Q: The target is an acetyltransferase from Aeriscardovia aeriphila: MTLVPSEPQHEKFSGVLRLVEVSDSPTDIEKLQEISRVTFQDTFERITEPDDMAAFLRSAYSTEELTRQLHLIGSRFFFLYADGQLAGYLKTNVDDAQSDDSMAKSSSFEVERLYILPAFKHRGLGTYLMAQAENMAREAGKTSMWLGVWEGNKPAQALYKKQGFEFVGKHVYPVGSDPQIDLLMSRKLS

The starting minibinder has 65 residues: MDEEENETREKMLEFLEKFFKRIIKFYRLIRKKRGGHIGDDDEGRLDELMRLFLRLYERYEQMKL

In silico complex, binder last:
């Protein structure tokens, strides 16, 4: 079996990277709304009537919902800027904000969202965000990091295994008669 | 790897499209009841479905790394 790269390798980003915590300011909420709604619309617009899409987007990623997420104690959201341009975002949870009760709440650190915008992919920024999350976990005195990965996403599972994550459990999301399963993967930080 | 990764993403997208259509249908059905009046139980169920859908969609977006 011959190793074939999944994507052509690009040079690592060599400019200035800044990770900035998202606040509940109107400006920050508007940025999060805009990128979330545009990304969603781009993914689903072909299969959705325009009026249905507009109605959905008015409630999804609403100011109220994003404010609720930003105010959850133990949850933090960050924008990644590359040479002043929004390049990605990161959401982390500790303690009671974590999305699965099976983790040791006081000692674990969840990476809930890690997203790199398409124009910035394959330049090492995902690895950079994960390294920053690791730094945050250590600064918070946590001894492990964990994440969920959809059971059908074998490539991501293999990638996280290469990064030292191991399977530790699962979370079942009931979707009618078609349950969806996140595999929970964890890595020690010591 | 590219071929397997693309197939995985396509399968997840297909599931999410079906799920989104279910949410749209549910929203339409609730609006049809008695001039569009939505009860607290129906609104709560829609919120739960929307949050679950959006979480799974966000897993899909992470696959674009």

Where do they meet?

A: Two binder helices lie against the target's helical Phe40, Phe44 and Phe56 and its strand residues Arg113, Trp150, Tyr173 and Asp182. Every structure and outcome here is computed, not measured. Replaced residues belong to the binder, and their contact partners to the target.

Q: Take phenylalanine in place of Met12, which touches Trp150, and aspartate in place of Glu58, which pairs with Arg113. What's the binding verdict?

A: Favorable: stronger predicted binding. Both contacts persist. An aromatic ring may suit Trp150, and the shorter acid still reaches Arg113, but neither replacement is tested alone. This becomes the parent sequence.

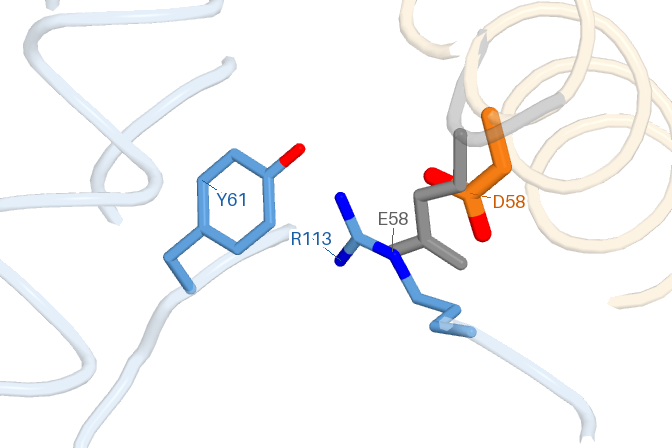
Aspartate in place of Glu58 near target Arg113, with the old side chain gray, the new orange and target residues blue. Each close-up shows one of several predicted models, with close polar atoms joined by dashes; the text counts only contacts that most of the models share.

Q: Next come threonine in place of Gly39, phenylalanine in place of Tyr57, isoleucine in place of Arg59 and glutamine in place of Glu61. Gly39 has no steady partner, Tyr57 hydrogen-bonds to the backbone of Thr39 and Phe40, Arg59 pairs with Asp182, and Glu61 grazes Tyr115. Does this reduce affinity?

A: Yes, predicted affinity falls. The new phenylalanine and isoleucine still touch the target, but the hydrogen bonds and salt bridge disappear, plausibly explaining the loss.

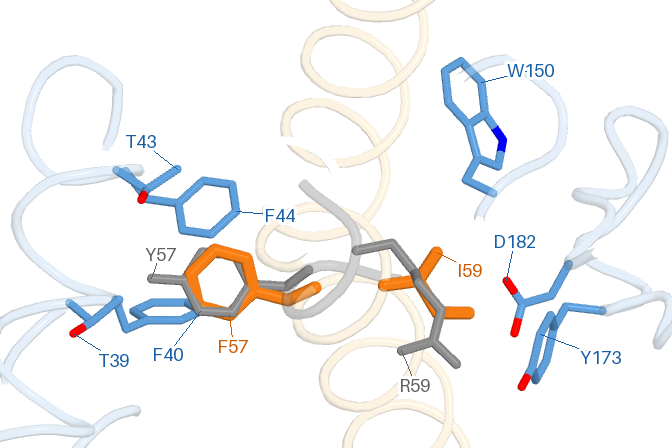
Phenylalanine and isoleucine in place of Tyr57 and Arg59, near target Phe40 and Asp182.

Q: Consider lysine in place of Glu14, glutamate in place of Arg22, isoleucine in place of Met50 and glutamine in place of Glu61. Glu14 has no steady partner, Arg22 grazes Val175, Met50 touches Phe56 and Ala60, and Glu61 grazes Tyr115. How would this variant fare?

A: Likely better than the parent sequence. Gln61 hydrogen-bonds to Arg113 and rests against Tyr115, which may help, though the replacements share the credit. Ile50 keeps Phe56, while Lys14 and Glu22 make no steady contact. All four carry forward into the new parent sequence.

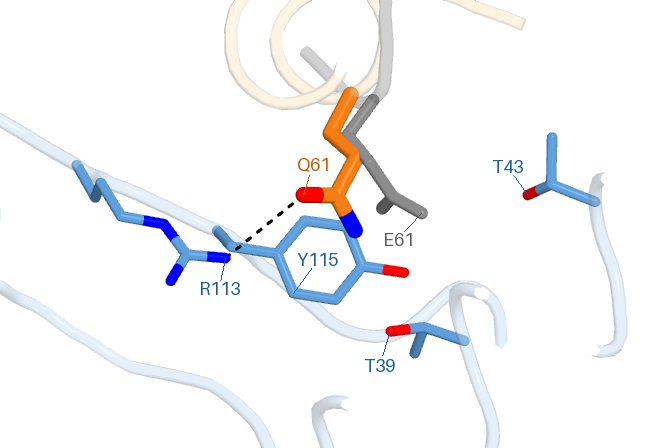
Glutamine in place of Glu61, near target Arg113 and Tyr115.

Q: Does serine in place of Ile24, which touches Asp52, with phenylalanine in place of the hydrogen-bonding Tyr57, reduce binding?

A: Yes, in the model. Ser24 still meets Asp52, and Phe57 retains the packing. Without a hydroxyl it cannot bond to the target backbone, a probable cost.

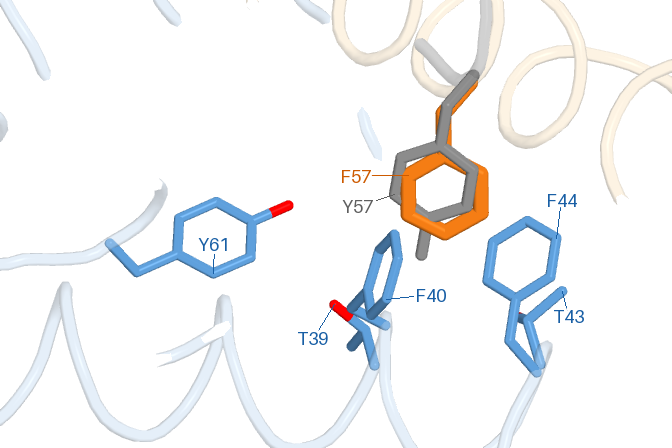
Phenylalanine in place of Tyr57, near target Thr39 and Phe40.

Q: Now leucine in place of Phe12, glycine in place of Leu52, phenylalanine in place of Tyr57 and isoleucine in place of Arg59. The originals contact Trp150, Tyr173, Phe40 and Asp182, respectively. What's the impact?

A: Predicted binding strength decreases. Leu12 keeps Trp150, but Gly52 hardly reaches Tyr173. The hydrogen bonds at 57 and salt bridge at 59 vanish again, and any of these losses could contribute.

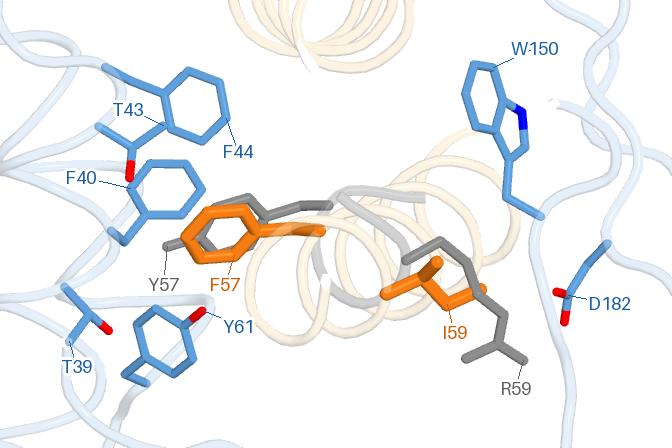
Phenylalanine and isoleucine in place of Tyr57 and Arg59, near target Phe40, Trp150 and Asp182.

Q: What's the verdict on valine in place of Phe19, isoleucine in place of Tyr57, tyrosine in place of Arg59 and valine in place of Gln61? Phe19 touches Val175, while the others bond to Phe40, Asp182 and Arg113, respectively.

A: Unfavorable: much weaker predicted binding. The binder shifts and those polar bonds disappear, suggesting that they help position its second helix.

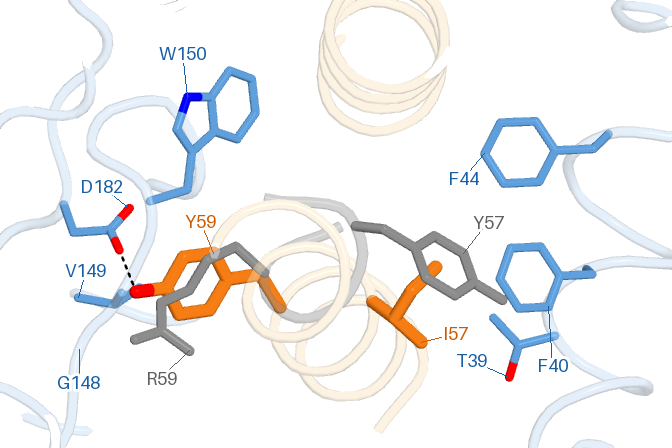
Isoleucine and tyrosine in place of Tyr57 and Arg59, near target Phe44 and Val149.

Q: Leu52 and Leu56 both lie against Tyr173. Does phenylalanine in place of each reduce affinity?

A: Yes, the model expects it to. The ring at 56 adds Trp150 and Asp182, but the one at 52 loses Val175, and binder Thr8 and Arg59 leave Trp150. The extra bulk may displace useful contacts.

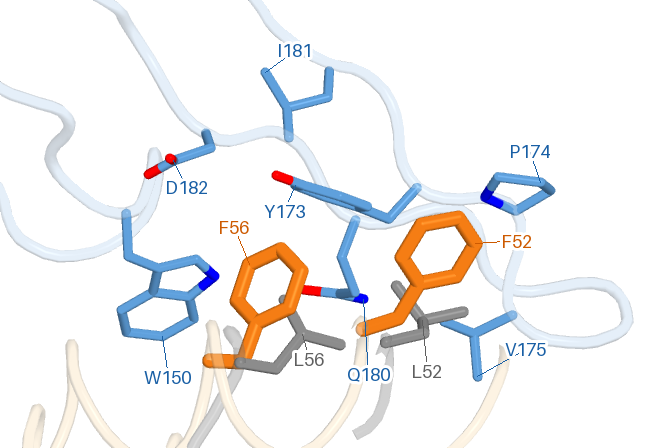
Phenylalanine in place of Leu52 and Leu56, near target Tyr173 and Gln180.

Q: Suppose lysine in place of Phe15, leucine in place of Lys21, tryptophan in place of Phe53 and histidine in place of Arg59. The originals meet Val175, Ile47, the phenylalanine cluster and Asp182, respectively. How would that fare?

A: Likely far worse than the parent sequence. No reliable placement emerges, so the contacts offer no explanation. Crowding the cluster or losing the salt bridge might contribute.

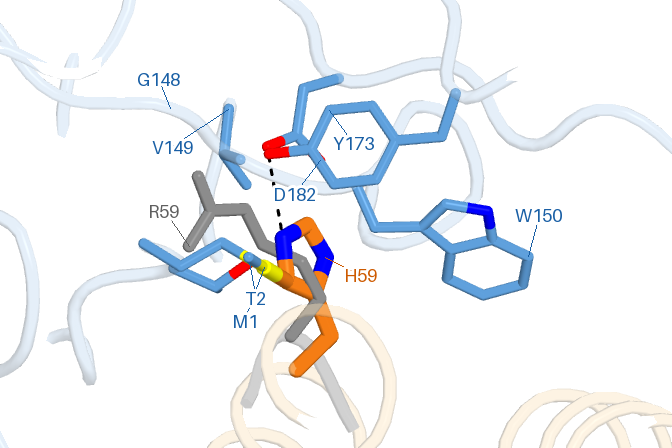
Histidine in place of Arg59, with target Trp150 and Asp182.

Q: Take alanine in place of Thr8, lysine in place of Arg28, methionine in place of Gln62 and asparagine in place of Lys64. Thr8 touches Trp150, Arg28 pairs with Asp52, Gln62 grazes Leu114, and Lys64 touches His122. Does binding drop?

A: No, predicted binding holds about level. Lys28 preserves the salt bridge, Met62 rests on Leu114, and contacts at 8 and 64 fade. Small gains and losses may cancel. The parent sequence stays.

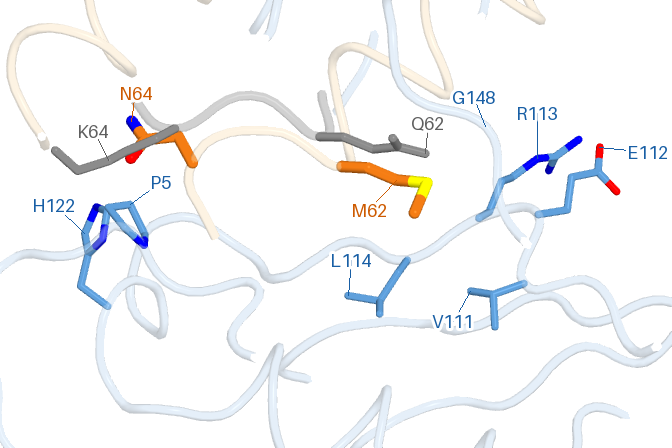
Methionine and asparagine in place of Gln62 and Lys64, near target Leu114 and His122.

Q: What's the impact of arginine in place of Glu17, histidine in place of Phe19, valine in place of Ile24 and proline in place of Asp58? The originals contact Phe44, Val175, Asp52 and Arg113, respectively.

A: Predicted binding strength decreases sharply, and the binder's position becomes uncertain. Proline removes the acid and could disrupt the second helix, though its effect isn't isolated.

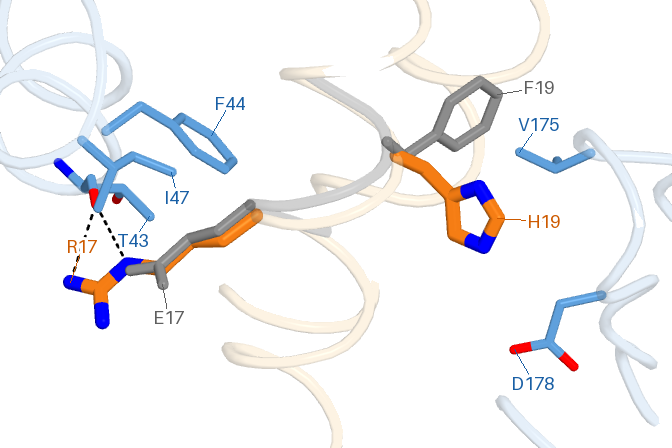
Arginine and histidine in place of Glu17 and Phe19, with target Phe44 and Val175.

Q: Consider tryptophan in place of Lys21, methionine in place of Arg31, glutamate in place of Asp58 and phenylalanine in place of Gln61. Lys21 touches Ile47, Arg31 grazes Ala55, and the other two bond to Arg113. The verdict?

A: Unfavorable: much weaker predicted binding. Glu58 keeps the salt bridge, but Trp21 and Met31 find no steady partner. Phe61 lies against Tyr115 without bonding to Arg113, which may be part of the cost.

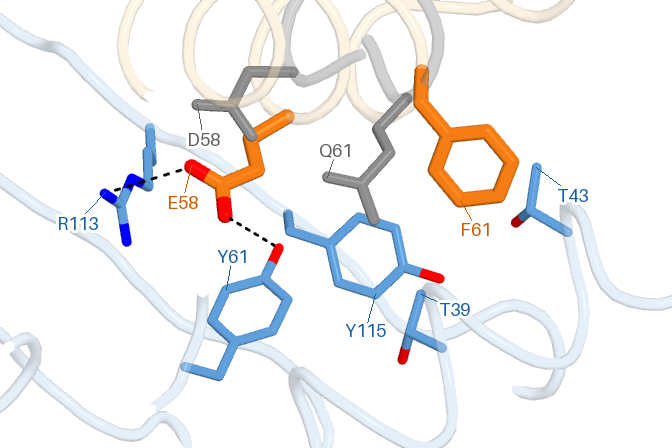
Glutamate and phenylalanine in place of Asp58 and Gln61, near target Arg113 and Tyr115.

Q: Does methionine in place of Arg28, Asp52's partner, with lysine in place of the loosely engaged Gln62, reduce affinity?

A: Yes, predicted affinity falls steeply, although Lys62 hydrogen-bonds to the backbone of Val111 and Gly148. Met28 cannot form the salt bridge that lysine preserved earlier, so charge at 28 may matter. Lys62 could also be responsible.

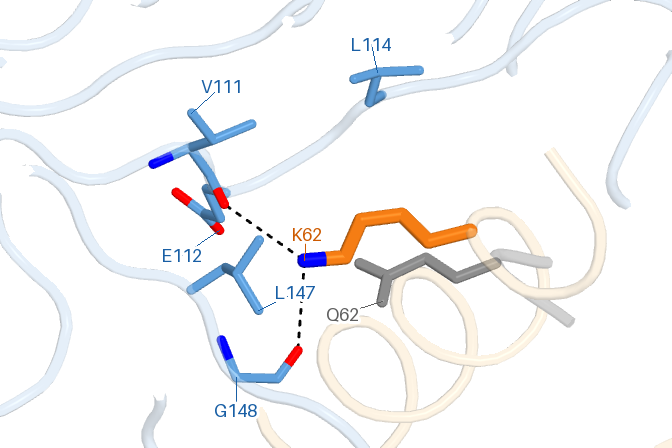
Lysine in place of Gln62, near target Val111 and Gly148.

Q: How would the binder fare with glutamine in place of Glu5, which touches Pro155, and phenylalanine in place of Leu52, which touches Tyr173 and Val175?

A: Likely worse than the parent sequence. Both keep their partners and Phe52 adds Pro174, so the contacts don't explain the decline.

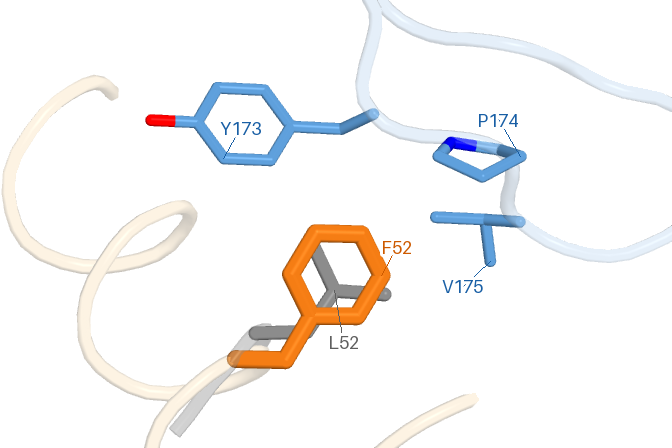
Phenylalanine in place of Leu52, near target Tyr173, Pro174 and Val175.

Q: Next, phenylalanine in place of both Glu17 and Arg31, glutamate in place of Tyr60 and tryptophan in place of Gln61. Glu17 touches Phe44 and Ile47, Arg31 grazes Ala55, Tyr60 grazes Thr43, and Gln61 bonds to Arg113. Does this reduce binding?

A: Yes, greatly, by prediction. Phe17 adds Thr43 and Arg46, but Phe31 and Glu60 lack steady partners, and Trp61 loses the hydrogen bond. Added aromatic contact apparently cannot compensate.

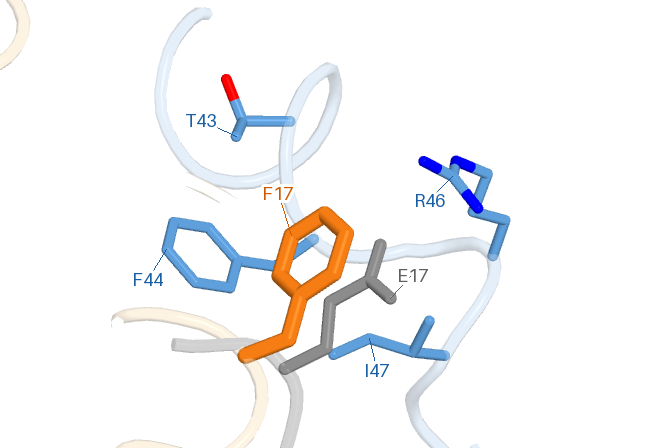
Phenylalanine in place of Glu17, near target Phe44, Arg46 and Ile47.

Q: What's the impact of aspartate in place of Glu5, glutamate in place of Phe19, methionine in place of Ile24 and asparagine in place of Leu52? The originals touch Pro155, Val175, Asp52 and Tyr173, respectively.

A: Predicted binding strength is essentially unaffected, and the parent sequence stays. Asp5 loosens, Glu19 and Asn52 keep those partners, and Met24 adds Phe56. Positions 19 and 52 seem to tolerate polar side chains, at least in this combination.

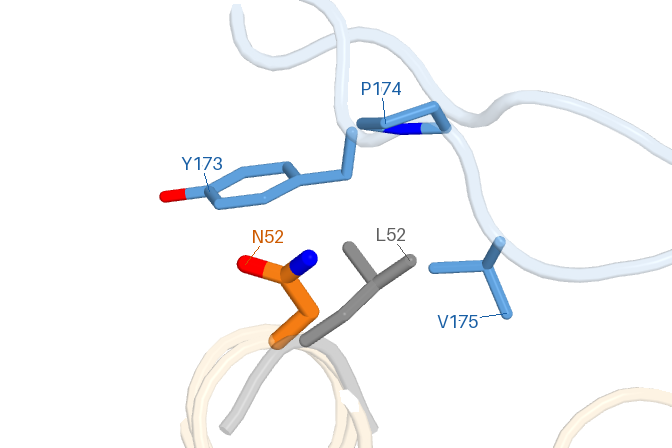
Asparagine in place of Leu52, near target Tyr173 and Val175.

Q: What's the verdict on tryptophan in place of Phe12, beside Trp150, and isoleucine in place of Tyr57, which bonds to Thr39 and Phe40?

A: Unfavorable: much weaker predicted binding, with no dependable bound arrangement. Isoleucine lacks tyrosine's ring and hydroxyl, a plausible cause, though tryptophan may also fit poorly.

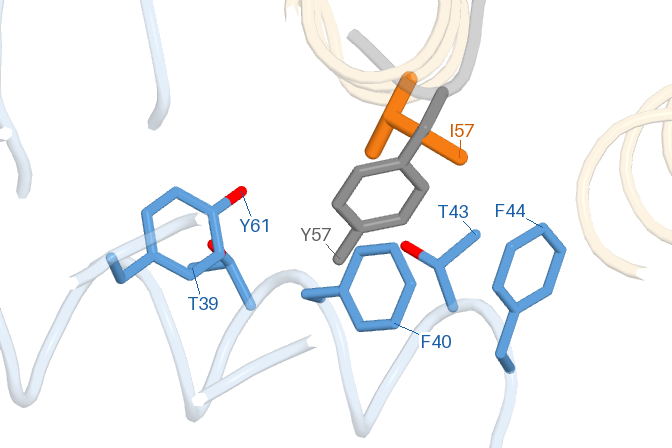
Isoleucine in place of Tyr57, with target Thr39, Phe40 and Phe44.

Q: Which design is best overall?

A: The third variant, carrying Phe12, Lys14, Glu22, Ile50, Asp58 and Gln61. It is predicted to bind better than the start, with a confidently modelled interface: MDEEENETREKFLKFLEKFFKEIIKFYRLIRKKRGGHIGDDDEGRLDELIRLFLRLYDRYQQMKL

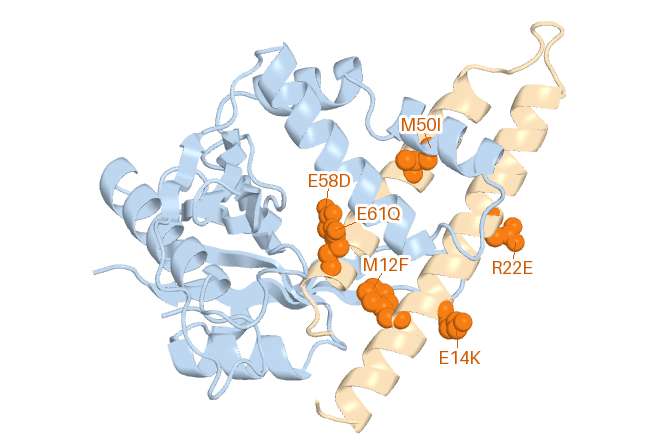
The final complex, with the target pale blue, the binder pale orange and changed side chains as orange spheres.

Q: What does this target want from a binder?

A: The predictions favor a hydrophobic core, with binder Phe20 and Phe53 against the target's phenylalanine cluster, Phe12 against Trp150, and Phe15 and Leu56 near Val175 and Tyr173, respectively. Around it they favor polar anchors: tyrosine at 57 for the target backbone, arginine at 59 for Asp182, a positive charge at 28 for Asp52, and an acid at 58 with glutamine at 61 for Arg113.

They disfavor trading those anchors for nonpolar side chains, adding bulk at 52 and 56, or putting proline in the second helix. Because replacements always come in groups, each single-position preference remains an inference.